A nanobody against a gammaproteobacterial cupin

The starting design is a nanobody that sits against several strands and adjoining loops of its target, a cupin from Gammaproteobacteria. All structures and binding outcomes here are computer predictions, not measurements. Residues are numbered sequentially along each chain, without an antibody numbering scheme.

Target: MSKITVPSVTSDGNNPSYFSEKVIELEGTPERMLSAQQQAENFRLRTSEPGYFSDWHTAGDPTLLVVLSGVVEIELRDSSKKVFSKGHMFVAEDYMDEETVTDEQHGHRARVLGFEPLHVLHLKLSVRT

Starting nanobody: QVQLQESGGGSVQPGGSLTLSCAASGYTYSDTIMGWFRQAPGKENEGVAAILSSSGYPTYADSVKGRFTISRDNAKDTVYLRMNSLKPEDTAIYYCASIPFRRSGSGRYIYWGQGTQVTVSS

Computed backbone of the complex, before any changes:
């Protein structure tokens, strides 16, 4: 049984955002392995220039991000970091519980690095209820 | 006033090595992108390498990967470009440039040095 591991930025609503992984099982023959079908709400394309800085925030709705070009660094409150570039993808799904929000403990921040524009597919997976 | 000063350019034979330096003055950067660009005669300006000042994360153009190494000395606000296995195609004026992180902006490198010539020929 084959699998693909996708990095994620997640939370449990009351605790700080943390890096984790989504494991996607693949089934089929060695020539053709597929995951189960995944539902999605919508998508949009995003571009950002080098030096763009998005300060502390959460994803809100779970979103699959696929980096088409450029380089982005994601940083968490504990100073841990991951860098994503062309061909990488990750899921951003952290959120804050509105009744218990502390801005200093939640979220991630993003930096666009390098000298080429960041182009990303934002695939919204679901709407949080 | 922000100023960037390149040094270390010169002439070398193919296969040779050079190291360029870029010293920043007039401000202290704790979180910026510092980069090298080059312009050959008759060609457009192109990015070569960039480095994140805080983590040292490097980015390279495909044409120089494996041959060039960018690094930074945080204490001196200085960025280096070590160029190995130089080819005639690397002949150009090399410019140091920088951009501080901001929530909005054009994405253009804002501060530029005056350039240093690198010539690779037999």
């Amino acid at each position: 049984m084959s699998k693909i591991t996708v990095p994620s930025v997640t939370s449990d609503g009351n605790n700080p955002s943390y890096f984790s992984e989504k494991v996607i099982e693949l089934e089929g023959t060695p020539e053709r392995m597929l995951s189960a079908q995944q539902q999605a709400e919508n998508f949009r394309l995003r571009t950002s220039e080098p030096g763009y800085f998005s300060d502390w925030h959460t994803a809100g709705d779970p979103t699959l991000l696929v980096v088409l070009s450029g380089v982005v660094e994601i940083e968490l409150r504990d100073s841990s970091k991951k860098v994503f570039s062309k061909g990488h993808m990750f899921v951003a799904e952290d959120y804050m519980d509105e009744e218990t929000v502390t801005d200093e403990q939640h979220g991630h921040r993003a930096r666009v690095l390098g000298f080429e524009p960041l182009h990303v597919l934002h695939l919204k997976l679901s709407v949080r209820t | 006033q922000v100023q960037l000063q390149e040094s270390g350019g010169g002439s070398v034979q193919p296969g040779g090595s050079l190291t360029l330096s870029c010293a920043a003055s007039g401000y202290t950067y704790s979180d910026t992108i510092m980069g090298w660009f080059r312009q050959a005669p008759g060609k457009e300006n192109e990015g070569v390498a960039a480095i994140l000042s805080s983590s040292g994360y490097p980015t390279y153009a495909d044409s120089v990967k494996g041959r060039f190494t960018i690094s930074r000395d945080n204490a001196k606000d200085t960025v280096y470009l070590r160029m190995n296995s130089l080819k005639p195609e690397d002949t150009a004026i090399y410019y140091c440039a920088s951009i501080p992180f901001r929530r909005s902006g054009s994405g253009r490198y804002i501060y530029w040095g005056q350039g240093t010539q690198v010539t690779v020929s037999s």

The binder's CDR3 runs along a target strand, where the backbone of Arg102 hydrogen bonds to the target's Gly51 and Phe53. Residues from all three CDRs, along with framework Phe37, gather around the target loop formed by Leu113, Gly114 and Phe115. In CDR1, Asp31 makes a salt bridge with target Arg111. Each candidate is built on the current lead, initially this design, and compared with it.

The first candidate changes Ala50 to Leu and Tyr57 to Phe in CDR2, and Tyr109 to Ile in CDR3. Ala50 rests on the target's Gly114 and Phe115, and Tyr57 on its Val71, Val83 and Leu113. Tyr109 touches target Phe115 and hydrogen bonds to the Gly114 backbone. Carrying these replacements, the binder is predicted to attach less firmly. Leu50 and Phe57 keep their partners, but Ile109 loses steady contact and binder Ile33 leaves target Pro50. Either loss might contribute.

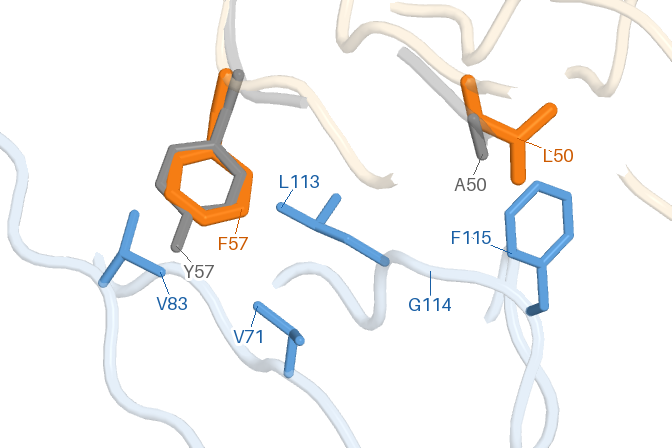
Binder Tyr57 to Phe and Ala50 to Leu near target Val71, Val83, Leu113, Gly114 and Phe115, with old side chains gray, new ones orange and target residues blue. The close-ups each come from a single predicted structure, whose polar contacts are dashed; some don't hold up in repeat predictions, and the text doesn't count them.

Next come Ile33 to Asn in CDR1 and Phe101 to Gln in CDR3. Ile33 lies against the target's Pro50 and Leu113, and Phe101 against its Gly51, Phe53, Arg111 and Leu113. When you put both into the binder, predicted affinity falls sharply. No reliable docking emerges, plausibly because polar amides are poor substitutes for the hydrophobic side chains covering target Leu113.

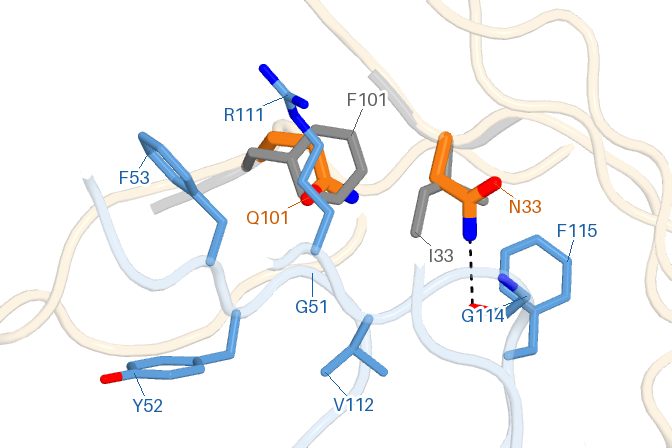
Binder Phe101 to Gln and Ile33 to Asn near target Gly51, Phe53, Arg111 and Phe115.

Another candidate takes Ile33 to Thr and Tyr57 to Val, shrinking two residues that both touch target Leu113. Following these replacements, the target is expected to be bound far worse than by the current lead. The binder cannot be placed with confidence. The shorter side chains may leave too much nonpolar surface uncovered, though their effects cannot be separated.

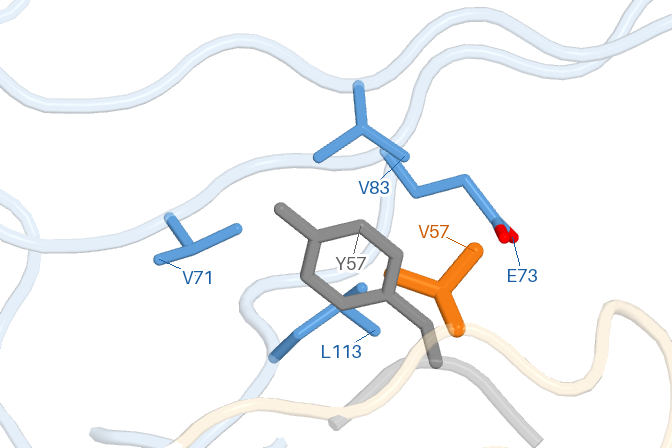
Binder Tyr57 to Val near target Val71, Glu73, Val83 and Leu113.

Asp31 to Glu lengthens the acid paired with target Arg111, while Ile33 to Leu reshapes the side chain on target Pro50 and Leu113. Computed affinity following this pair turns out about the same, so the lead stays. Glu31 keeps the salt bridge and Leu33 still meets Leu113, although the Pro50 contact goes and binder Ala50 leaves target Phe115. Preserving charge and hydrophobic bulk seems to be enough here.

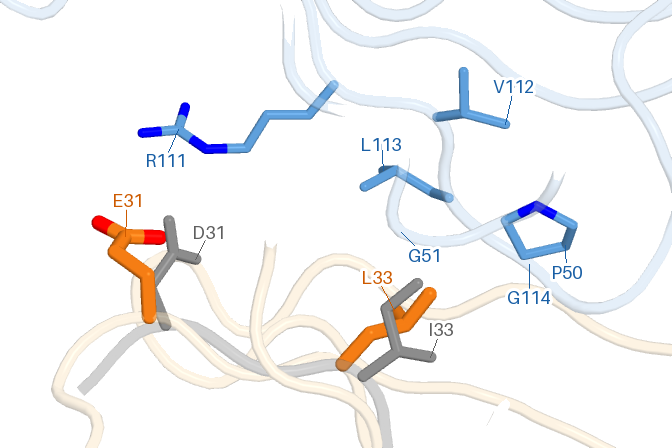
Binder Ile33 to Leu and Asp31 to Glu near target Pro50, Arg111 and Leu113.

Now consider Thr59 to Ile in CDR2 with Ser106 to Gln in CDR3. Thr59 sits on the target's Gly114 and Phe115, and Ser106 only grazes its Glu49. With these, the binder is predicted to attach less firmly. Ile59 additionally reaches target Val71 and Leu113, Gln106 meets target Tyr52 and hydrogen bonds to the Pro50 backbone, and neighboring CDR3 residues gain hydrogen bonds. However, binder Ala50 and Tyr109 lose their hold on Gly114, and Ile33 leaves Pro50. The new contacts apparently do not pay for the rearrangement.

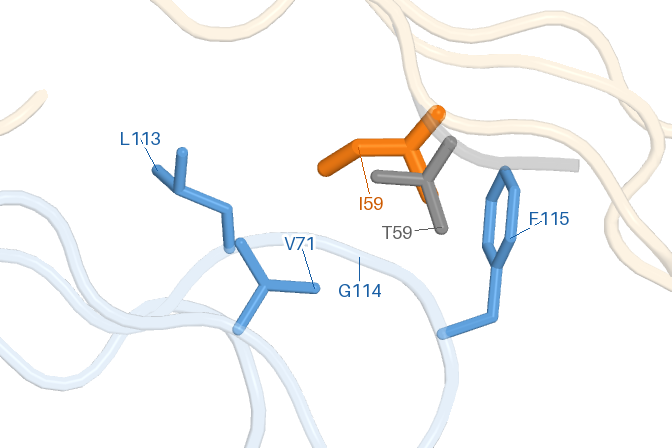
Binder Thr59 to Ile near target Val71, Leu113, Gly114 and Phe115.

Asp31 to Glu returns, at the salt bridge to target Arg111, this time with Tyr57 to Arg, over target Val71, Val83 and Leu113. When you make both replacements, modelled affinity rises, and this becomes the current lead. Glu31 holds the bridge, while Arg57 retains only Val83. In CDR3, Ser104 picks up target Tyr52 and Arg108 target Glu49, but Phe101 leaves target Phe53 and Tyr109 disengages. These mixed changes do not clearly explain the gain.

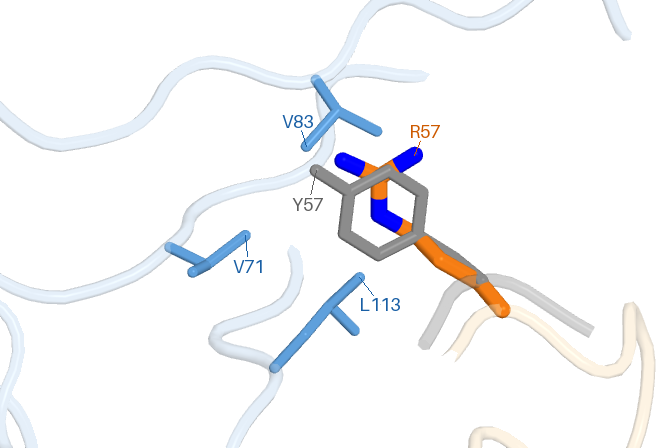
Binder Tyr57 to Arg near target Val71, Val83 and Leu113.

On this lead, Thr59 to Met is paired with Pro100 to Gln. Thr59 contacts the target's Gly114 and Phe115, while Pro100, in CDR3, just brushes its Gly51. Following this change, the target is predicted to be bound far worse. The binder shifts: Met59 lies on target Leu113 and Gly114, Gln100 finds no stable partner, and binder Ala97 and Ile99 meet target Phe115. The salt bridge from Glu31 and the Val83 contact from Arg57 disappear. Extra bulk at 59 or loss of proline's stiffness could be responsible.

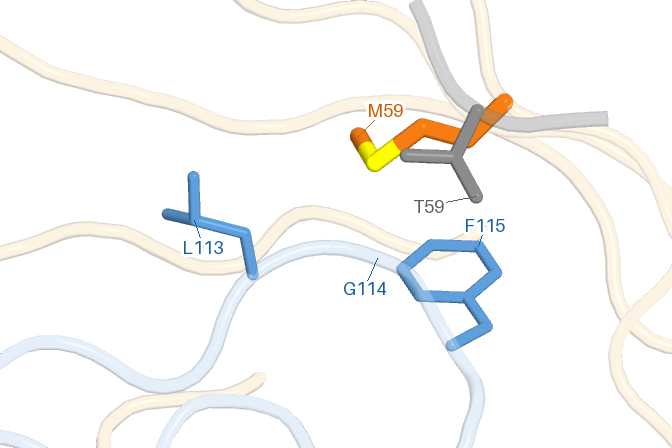
Binder Thr59 to Met near target Leu113, Gly114 and Phe115.

The next candidate combines Ala50 to Leu, against target Gly114 and Phe115, with Arg102 to Val, where the backbone pairs with target Gly51 and Phe53. Predicted affinity turns out much lower, and no dependable binding position is found. Both candidates with Leu50 have lost ground, suggesting limited room there, but Val102 may also contribute.

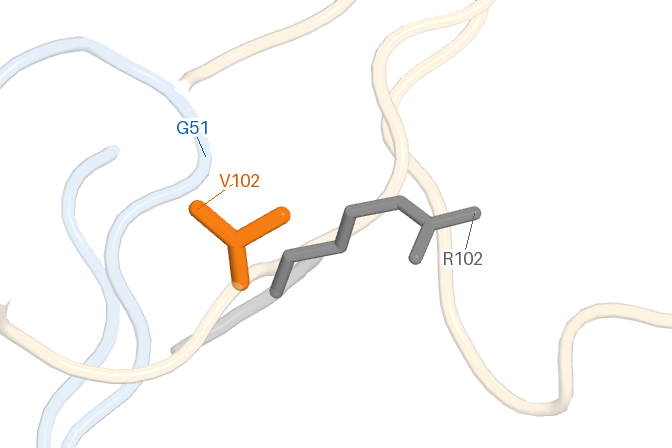
Binder Arg102 to Val near target Gly51.

Ile33 to Tyr comes with Arg102 to Lys and Arg103 to Lys. Ile33 covers target Pro50 and Leu113, and Arg102 supplies the backbone pairing. Arg103 rests on target Phe53 and, in the current lead, forms a salt bridge with target Asp55. Carrying all three, the binder is expected to attach far less firmly. Its placement becomes uncertain even though the charges are preserved. Tyrosine may be too large at 33, or lysine may not reproduce the broad contact of arginine's flat guanidinium group.

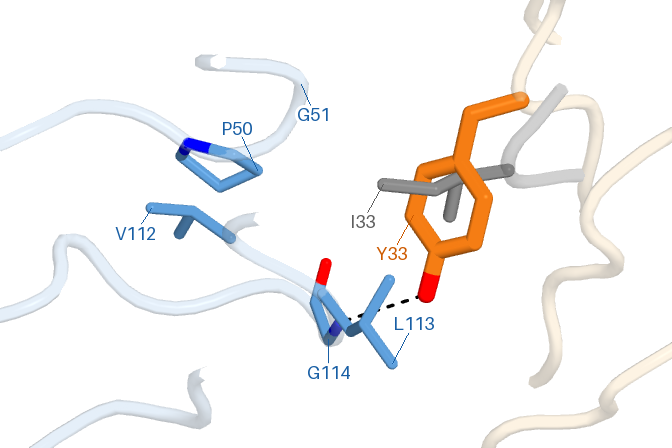
Binder Ile33 to Tyr near target Pro50, Gly51, Leu113 and Gly114.

Thr59 to Val removes a hydroxyl beside target Gly114 and Phe115, and Arg103 to Asn removes the charge facing target Asp55. When you introduce these, predicted affinity falls. Val59 trades Phe115 for target Val71, and Asn103 keeps target Phe53 but has no salt bridge. Binder Arg57 gains one with target Glu73, and Phe101 regains Phe53, evidently without compensating. The lost Asp55 pairing is a plausible cause, though every nonpolar replacement of Thr59 has also accompanied a decline.

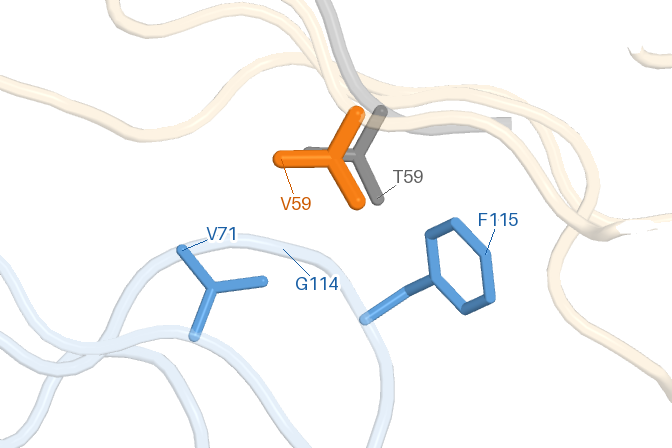
Binder Thr59 to Val near target Val71, Gly114 and Phe115.

Within CDR3, a candidate takes Phe101 to Arg and Arg103 to Ile. Phe101 is lying on target Gly51, Arg111 and Leu113, and Arg103 on target Phe53 and Asp55. Following these replacements, modelled binding is far worse than for the current lead, with no convincing arrangement of the complex. The likely difficulty is that a positive charge would face Arg111, while Asp55 would lose its partner.

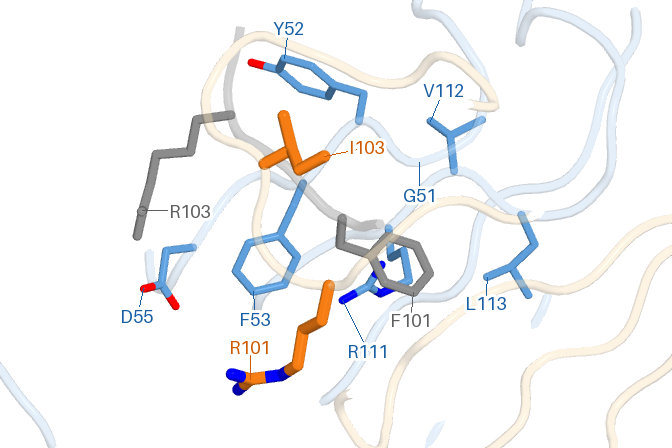
Binder Phe101 to Arg and Arg103 to Ile near target Gly51, Phe53, Asp55, Arg111 and Leu113.

Arg102 to Tyr is tried alone, at the residue whose backbone bonds to target Gly51 and Phe53. Computed affinity turns out higher, and the candidate takes over as lead. Tyr102 preserves those hydrogen bonds and adds packing against the target's Gly51 and Tyr52. The gain belongs to this replacement, probably because a broad ring covers surface that arginine left unused.

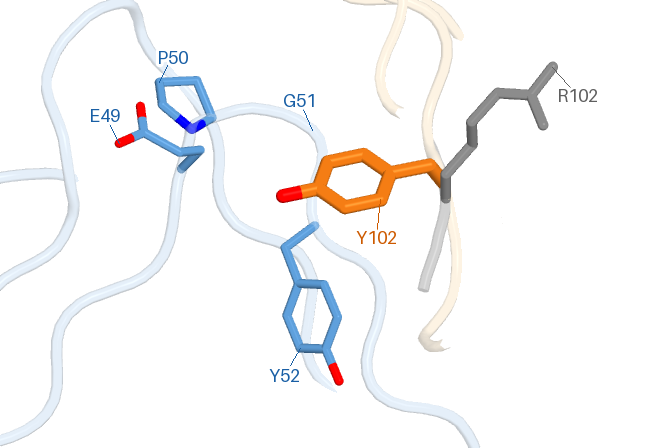
Binder Arg102 to Tyr near target Glu49, Pro50, Gly51 and Tyr52.

Tyr109 to Lys alters a CDR3 residue that by now has no persistent contact with the target. Carrying it, the binder is predicted to attach less firmly. Lys109 makes no lasting contact either, and binder Arg108 gains a salt bridge with target Glu49, so the contacts do not account for the decline. The tyrosine may help support the loop's shape.

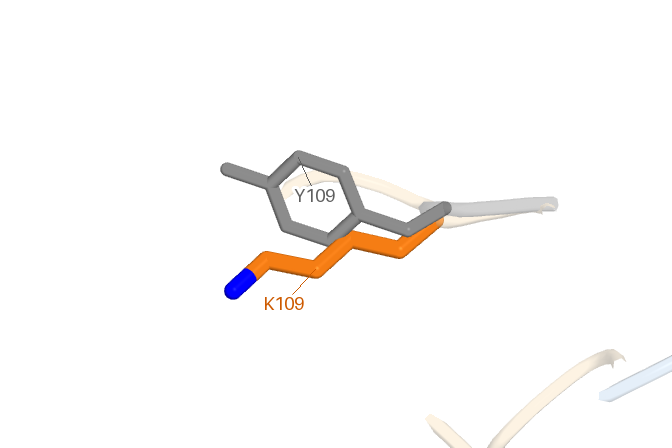
Binder Tyr109 to Lys, with no target residue close enough to be drawn.

Pro100 to Glu and Ser104 to Asn change two CDR3 residues at the fringe of the interface, the proline skimming target Gly51 and the serine target Tyr52 and Phe53. When you put them in, predicted affinity drops steeply, and the binder has no well-defined position. Such light contacts hardly explain this. Both candidates lacking Pro100 fare badly, which hints that it holds CDR3 in shape.

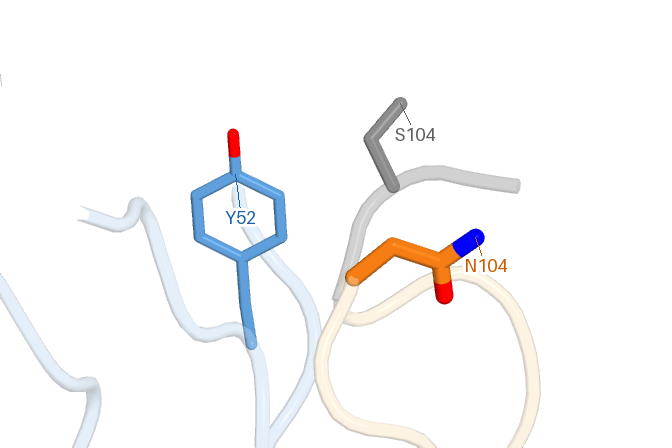
Binder Ser104 to Asn near target Tyr52.

Leu52 to Pro and Arg57 to Tyr in CDR2 are joined by Ser106 to Glu in CDR3. Leu52 touches target Leu113, Arg57 touches target Val83, and Ser106 has no regular partner. Following these replacements, the target is expected to be bound better, making this the lead. Pro52 keeps Leu113, Tyr57 covers target Val71 and Val83, and Glu106 stays unengaged. Binder Ser54 and Ser55 now hydrogen bond to target Glu73, and Ser54 also meets target Arg111. Proline may set CDR2 in a favorable shape, but no replacement is isolated.

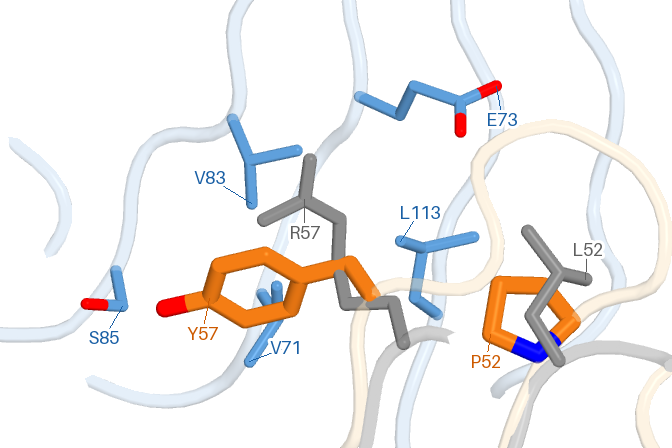
Binder Arg57 to Tyr and Leu52 to Pro near target Val71, Glu73, Val83 and Leu113.

That candidate is the best overall, with a confidently modelled interface and far better predicted binding than the start. It carries Asp31 to Glu, Leu52 to Pro, Arg102 to Tyr and Ser106 to Glu, with the original Tyr57 restored.

Final nanobody: QVQLQESGGGSVQPGGSLTLSCAASGYTYSETIMGWFRQAPGKENEGVAAIPSSSGYPTYADSVKGRFTISRDNAKDTVYLRMNSLKPEDTAIYYCASIPFYRSGEGRYIYWGQGTQVTVSS

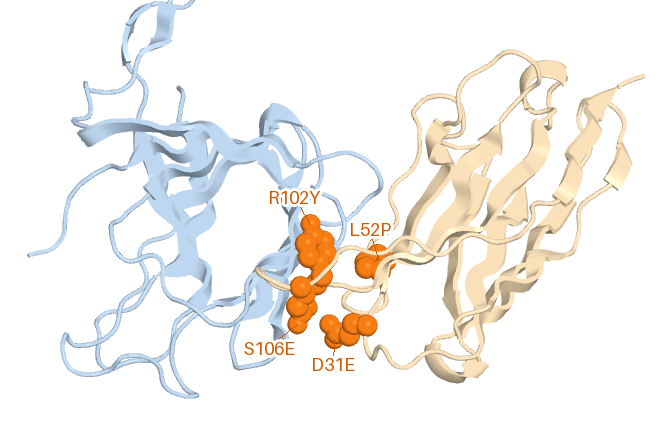
The whole final complex, with the target pale blue, the binder pale orange and side chains that differ from the start as orange spheres.

For this target, the predictions favor a CDR3 that pairs its backbone with the target's Gly51 and Phe53, with Phe101 packed against target Leu113, Tyr102 against target Tyr52, and Arg103 reaching target Asp55. Of these side chains, only Tyr102 is supported by a single replacement. Around the target's Leu113 to Phe115 loop, they favor a medium-sized aliphatic residue at binder position 33, with Phe37, the small Ala50 and Thr59 retained. An acid at 31 suits target Arg111. In CDR2, Pro52 accompanies serines at 54 and 55 that bond to target Glu73, while position 57 can take Tyr or Arg over target Val83.

The predictions argue against polar residues at binder positions 33 and 101, bulk at 50, nonpolar replacements at 59 and loss of Arg103, although all of this rests on combined changes. They also favor keeping Pro100 and Tyr109, which seem to matter despite making little contact.